Designing a nanobody against a Moraxella DUF1877 protein

The target is a DUF1877 family protein from Moraxella: MINFDFYISHEKVGGLNFQICYSISGEIVYENSLVINEDLFSLIEDDFSLCYDCNTKKHEYYHWGINFHDGKDAIDIEKRLYYRLDKLKKNLVKDLDYHWLDNDCVNYLEINKKNFENFIIYVINFINNNQIKGRDGLYVIGI

The starting nanobody, numbered sequentially along its chain: EVQLVESGGGVVQPGGSLRLSCVASRILDDKSIMAWYRQTPGNQRDWLATILGEDGTIYADSVKGRFTVSRDNAKNTVYLQMNSLRPEDTALYYCRDIYRDYWGQGTLVTVSS

Predicted complex (target, then binder):
């Protein structure tokens, strides 16, 4: 079953987790970062799929790596999350494109739909948090 | 380049209503994504409502059923109709153009008994 466990960390976290960190002066800042278990992040991961890799000068997403999203990419992610939230509120989970989930997971997610909505809203507010000064983007760190 | 001006804030008793306006300096169309947030001192901005392209609307649970977002593209204006106001709705209310990441200056709403 999908675990809706996410939390704020002040240090790097490994394991079966994704960690969303603020970027300040191009550097990963682990203070006030968002830790999301792999199963939960998989439900929104496609919204993070476009990111710019300055080493290759291409937009590529690395599921097993470190992804930088500049300010414009972060806004695009936020926009995609709003559309996902809208679809979730207006549709049954079984009618959404979660083709990798089995029927038990789909039913569990439908029962816990409000928890999933609250998670999405939390991520949106995390991305646009105006208390974090000097940021120039986001890092998404997968194992 | 985009300027957003909120208005309509003020002091109101609990149970009262207010309508906030957000006038944009650029033409709004059906593809514009506009949102309302609010902020209390020492806290991050809290999302309240978004009007999506093609007139979809979504609301935070804390305001659903009490607040209504709408737009009038002919007037370049987005509205937030707030009904059944409570003291906890006291905040500075911001309009945002999501695509351009522009924020207005905010309009203060005070709900006091």

All structures and binding effects here are computed, and experiments would be needed to confirm them.

The first mutant, G53Y+T57Q+I98E, is expected to reduce affinity. In the starting binder's CDR2, Gly53 has no lasting contact and Thr57 only grazes target Asp86 and Lys90, while Ile98 in CDR3 rests against target Tyr82. The mutant cannot be placed reliably on the target. Glutamate may be a poor partner for that aromatic ring, but any of the three substitutions could be responsible. The starting design remains the template, the best design so far and the base for the next mutant.

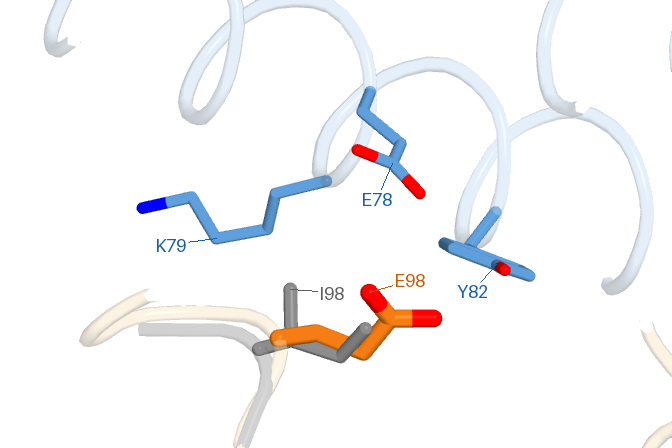
I98E overlaid on the template's pose, with the old side chain in gray, the new one in orange, and target Glu78, Lys79 and Tyr82 in blue. These views use one predicted model apiece and draw its polar contacts as dashes; the discussion ignores those that don't recur across predictions.

With L52R in CDR2, predicted affinity is lower. The binder's Leu52 lies against target Tyr82, Tyr83 and Asp86, and the arginine version has no dependable binding geometry. Arginine could in principle pair with the aspartate, but the tyrosine rings seem better served by a shorter, nonpolar side chain.

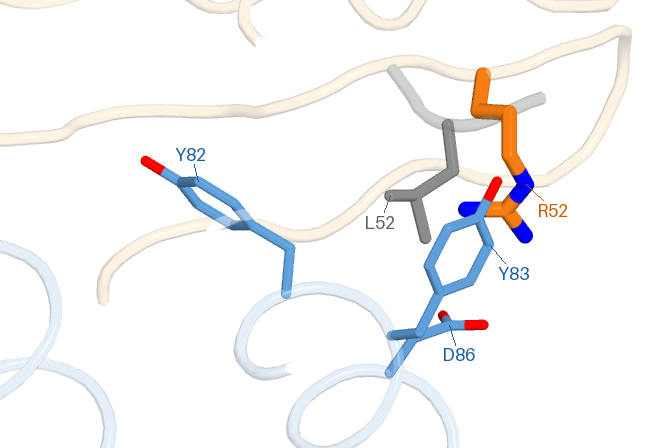
L52R overlaid on the template's pose, near target Tyr82, Tyr83 and Asp86.

I58H, also in CDR2, is computed to be unfavorable. Isoleucine here touches target Tyr82, Leu85 and Asp86, whereas histidine leaves the complex uncertain. A flat, polar ring is probably a poor match for the greasy surface around the target's leucine.

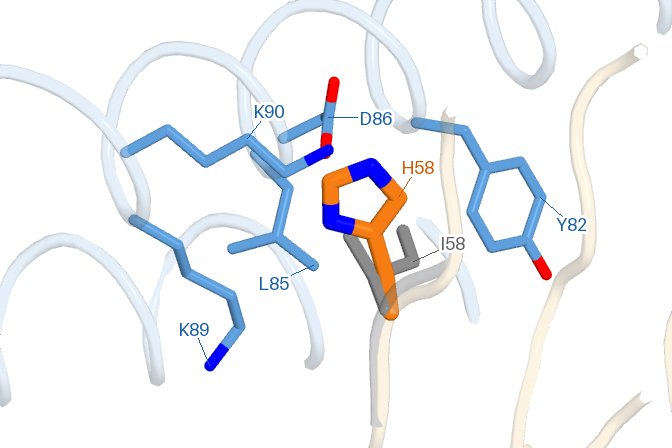
I58H overlaid on the template's pose, with target Tyr82, Leu85, Asp86 and Lys89.

L52I is expected to reduce affinity. Isoleucine matches leucine in size and is similarly hydrophobic, yet the fit against target Tyr82, Tyr83 and Asp86 is no longer predicted with confidence. Since isoleucine branches closer to the backbone, shape appears to matter at this position.

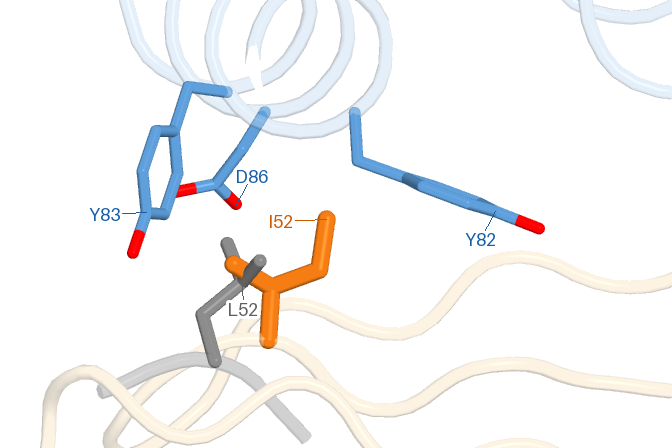
L52I beside target Tyr82, Tyr83 and Asp86.

Predicted affinity is lower for R96T, in CDR3. The binder's Arg96 forms a salt bridge with target Glu78. Threonine is short and neutral, so it cannot supply that pairing, which may be why no convincing complex emerges.

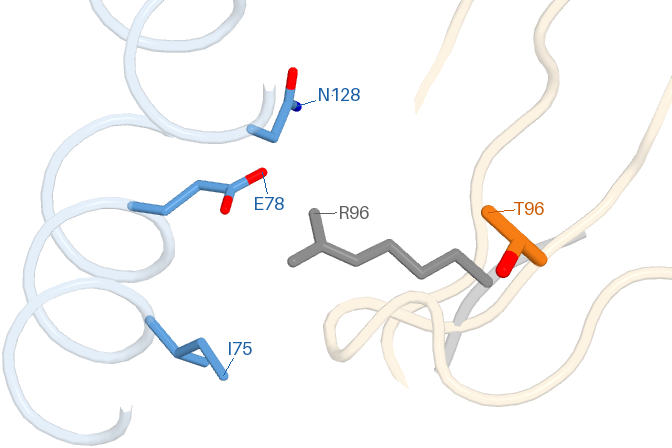
R96T with target Ile75, Glu78 and Asn128.

D29T+I58V+Y99D is expected to enhance affinity greatly, and it becomes the template. Position 29 in CDR1 has no stable contact before or after. The binder's smaller Val58 keeps target Leu85 and Asp86 as neighbors and exchanges Tyr82 for Lys89. In CDR3, Tyr99 only brushes target Ile75, whereas Asp99 forms a salt bridge with target Lys79.

Elsewhere, the backbone of binder Gly53 gains a hydrogen bond to target Tyr83, binder Ile98 leaves target Tyr82, and binder Lys64 approaches the similarly charged target Lys89. The new charge pair and the trimmer valine are both plausible contributors, though this mutant cannot separate them.

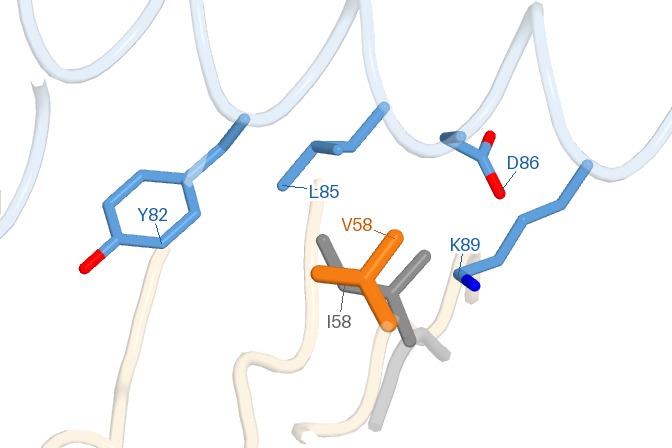
I58V among target Tyr82, Leu85, Asp86 and Lys89.

T50L, in CDR2, is computed to be strongly unfavorable. The binder's Thr50 sits against target Tyr82, and with leucine the nanobody finds no well-defined position. The space beside the ring may call for something small and polar, and leucine is neither.

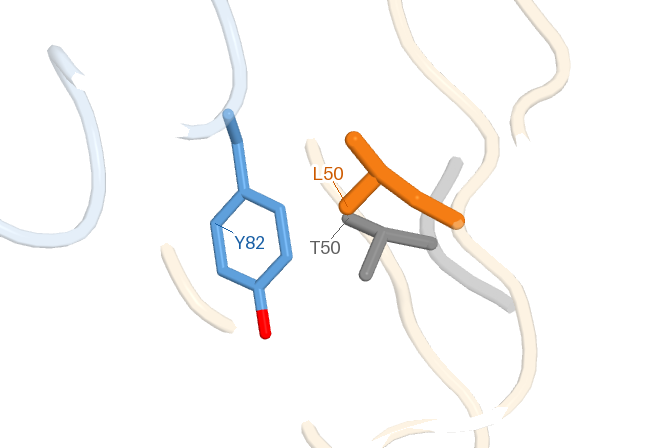
T50L next to target Tyr82.

For V58I+I98S+D99E, predicted affinity is much lower. In the template, Val58 meets target Leu85, Asp86 and Lys89, while Ile98 leans on target Lys79 and Asp99 pairs with its charge. The mutant's contacts cannot be assigned reliably. Added bulk at 58, lost nonpolar surface at 98 and a longer acid at 99 could each play a part.

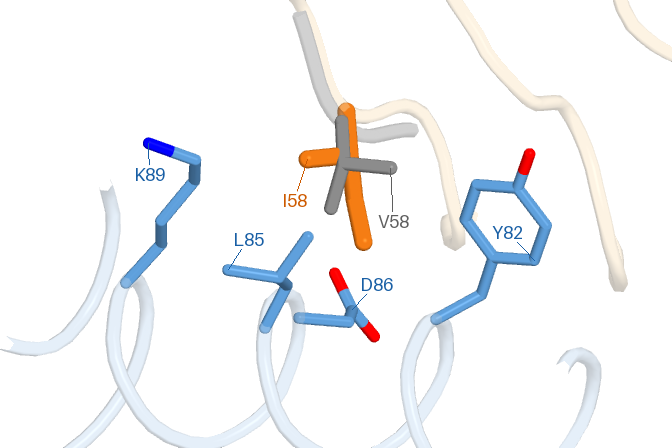
V58I overlaid on the template's pose, near target Tyr82, Leu85, Asp86 and Lys89.

G53L is computed to be favorable and is carried forward. The binder's Gly53 offers only a backbone hydrogen bond to target Tyr83. Leucine lays a side chain against target Tyr83 and Asp86, and its backbone bonds to target Lys90 instead. Covering surface that glycine leaves open probably helps, but the whole nanobody also shifts. Its Ile33 moves from target Lys79 to Tyr82, its framework Tyr37 and Trp47 lose their interactions with that tyrosine, and new framework contacts form with target Asn125 and Gln131.

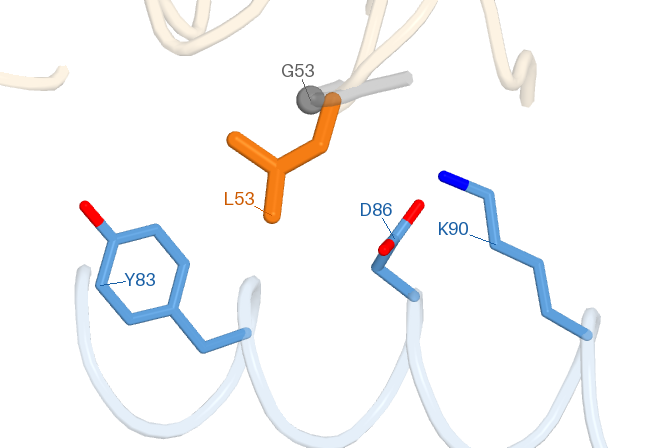
G53L with the earlier binder overlaid on the new pose, beside target Tyr83, Asp86 and Lys90.

Next door in CDR2, E54L is expected to reduce affinity sharply. The binder's Glu54 only skims target Lys90, and leucine makes no persistent contact, although binder Val58 picks up target Lys89. These contacts do not explain so large a loss. The acid may offer a longer-range attraction to the target's lysines.

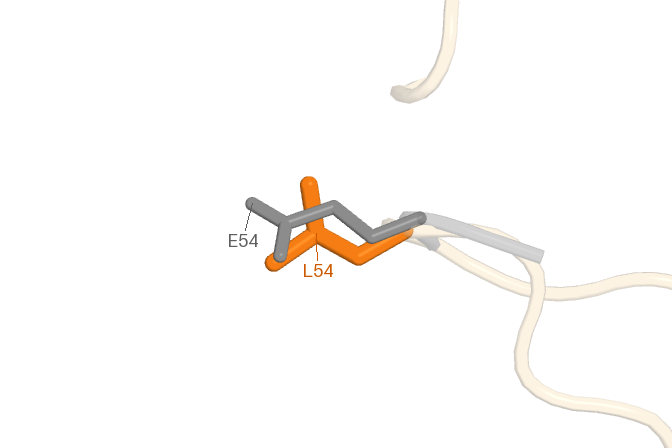
E54L with the earlier binder overlaid on the new pose and no target residue near enough to draw.

L53P+E54R+I98V gives a far lower predicted affinity. The template's Leu53 engages target Tyr83, Asp86 and Lys90, its Glu54 lies near that lysine, and its Ile98 now touches target Tyr82. No trustworthy arrangement is found for the mutant. Proline constrains the backbone, arginine reverses a charge and valine shortens a nonpolar side chain, but their effects cannot be told apart.

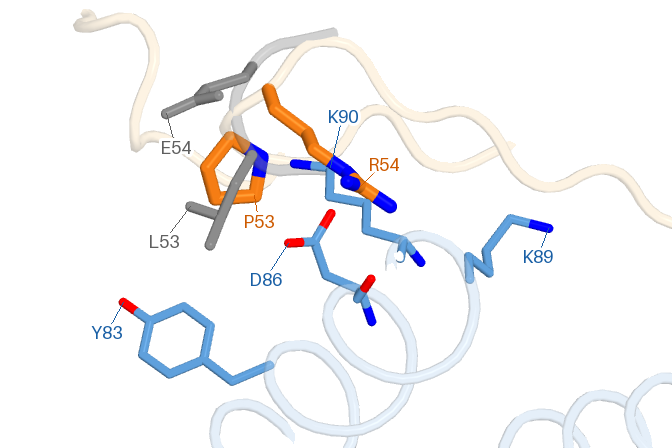
L53P+E54R overlaid on the template's pose, with target Tyr83, Asp86, Lys89 and Lys90.

With I33L in CDR1, predicted affinity is higher, and this mutant becomes the template. The binder's Ile33 contacts target Tyr82 and Tyr83. Leucine keeps both and also reaches target Lys79. Moving the branch outward likely lets it meet the hydrocarbon stem of the lysine without leaving the rings.

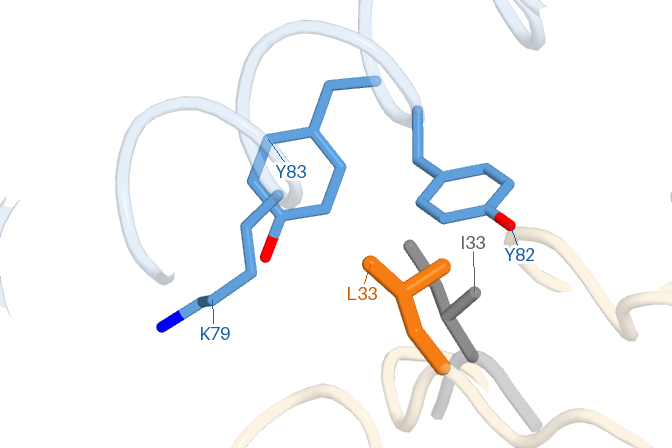
I33L alongside target Lys79, Tyr82 and Tyr83.

D99Y, which restores the starting residue, is computed to be highly unfavorable. In this template, Asp99 makes only glancing contact with target Ile75, Lys79 and Tyr83, yet tyrosine leaves the binding mode unresolved. This single substitution supports a role for aspartate itself, perhaps through loose attraction to the lysine or because a large ring does not fit.

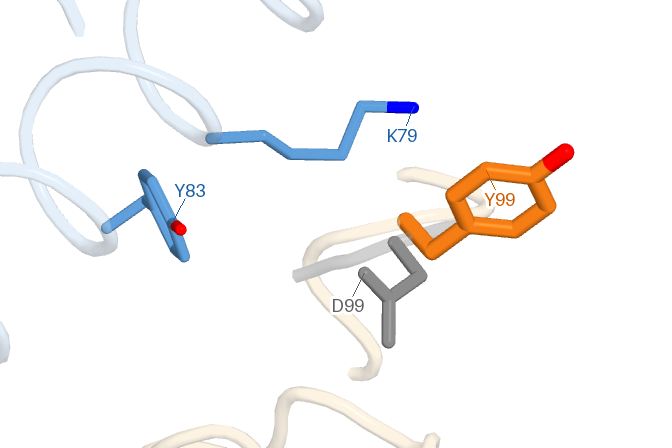
D99Y near target Lys79 and Tyr83.

R96V is expected to reduce affinity substantially. The salt bridge to target Glu78 disappears, and valine finds no regular partner. Other contacts rearrange: binder Leu33 loses target Tyr82, the framework trades contacts at target Asn125 and Gln131 for that tyrosine, and binder Asp99 pairs with target Lys79. The new salt bridge apparently cannot make up for the lost one.

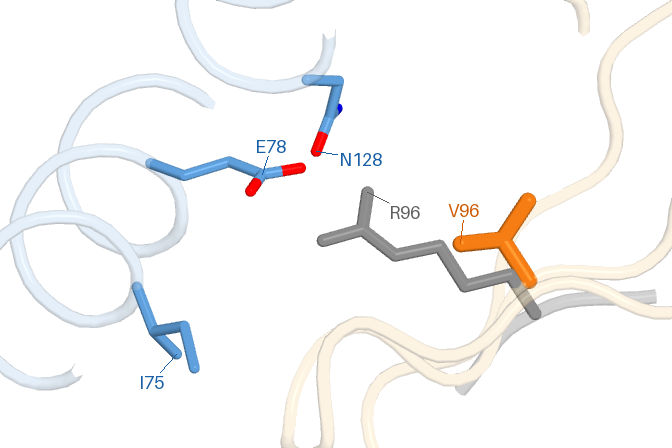
R96V with target Ile75, Glu78 and Asn128.

For R96F, predicted affinity is far lower. Phenylalanine offers bulk but no charge to pair with target Glu78, and the mutant's placement is uncertain. Small polar, aliphatic and aromatic replacements all fall short, which points to the charge and reach of arginine.

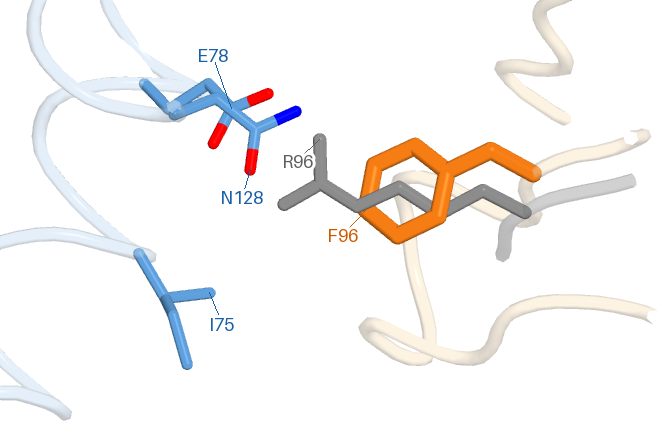
R96F beside target Ile75, Glu78 and Asn128.

I98Y is computed to be very unfavorable. The template's Ile98 nestles against target Glu78 and Tyr82, and the tyrosine version yields no credible complex. A long, rigid ring may crowd this spot, close to where binder Arg96 makes its salt bridge.

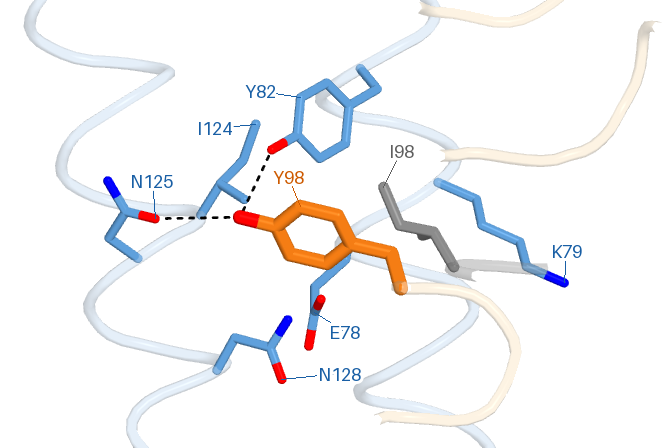
I98Y with target residues including Glu78, Lys79, Tyr82 and Asn128.

L52Y is expected to reduce affinity markedly. The binder's Leu52 now touches target Tyr82, Asp86 and Lys89, and tyrosine gives up the lysine. Binder Leu33 also loses target Tyr83, and binder Leu53 loses its backbone bond to target Lys90, although binder Asp99 gains the salt bridge to target Lys79. Taken with the arginine and isoleucine mutants, this suggests a site closely matched to leucine's shape.

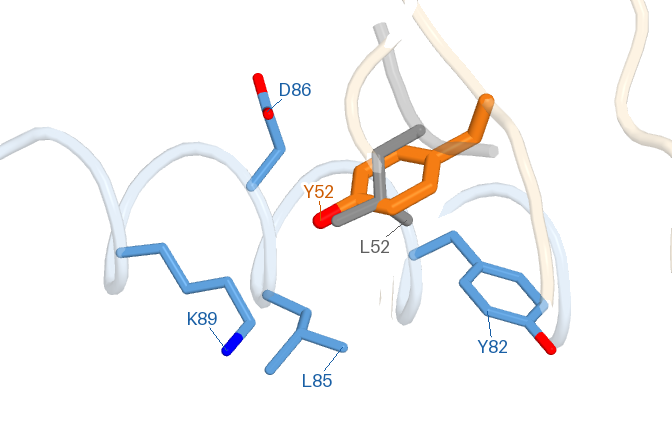
L52Y among target Tyr82, Leu85, Asp86 and Lys89.

Predicted affinity is much lower with T50V. In this template, Thr50 both touches target Tyr82 and hydrogen-bonds to it. Valine, with a methyl in place of the hydroxyl, keeps only the touch. The nanobody moves, gaining framework hydrogen bonds to target Glu78, Tyr82 and Asn130 but losing contacts at Asn125 and Gln131, and its Leu33 parts from the tyrosine. Because valine and threonine are so close in size, the hydroxyl is probably what matters, which also fits T50L.

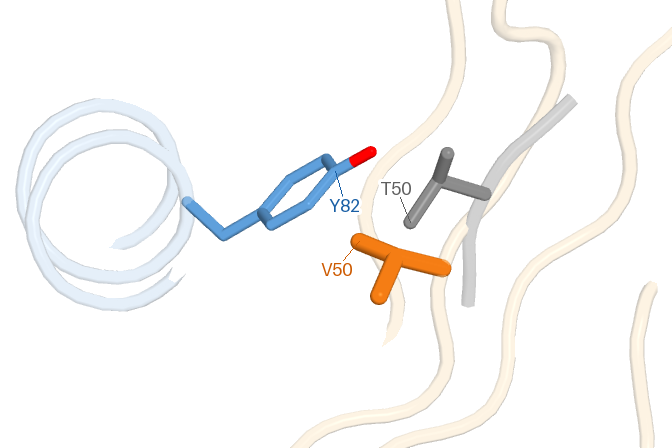
T50V next to target Tyr82.

The best design overall carries D29T+I33L+G53L+I58V+Y99D. Its predicted affinity is much higher than that of the starting nanobody, and its interface is modelled with confidence.

Its sequence: EVQLVESGGGVVQPGGSLRLSCVASRILTDKSLMAWYRQTPGNQRDWLATILLEDGTVYADSVKGRFTVSRDNAKNTVYLQMNSLRPEDTALYYCRDIDRDYWGQGTLVTVSS

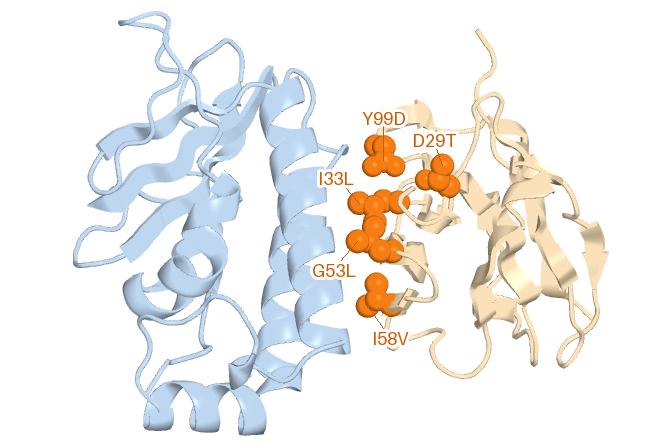
The final complex, with the target in pale blue, the binder in pale orange, and side chains that differ from the start as orange spheres.

The predictions favor a binder that covers the target helix around Tyr82, Tyr83 and Leu85 with closely fitted aliphatic side chains: leucine at binder positions 33, 52 and 53, and isoleucine at 98. Valine serves at 58, though its benefit is never tested alone. Around this core, binder Asp101 touches target Ile75, and the framework's Tyr37, Asn43, Gln44 and Trp47 meet the target between Ile121 and Gln131.

They also favor specific polar groups on the binder: arginine at 96 to pair with target Glu78, threonine at 50 to hydrogen-bond with target Tyr82, and acids at 99 and 54 near target Lys79 and Lys90. They argue against aromatic rings at binder positions 52, 58, 96, 98 and 99, against removing those charges even where contact looks slight, and against assuming that swaps as conservative as L52I or T50V are harmless.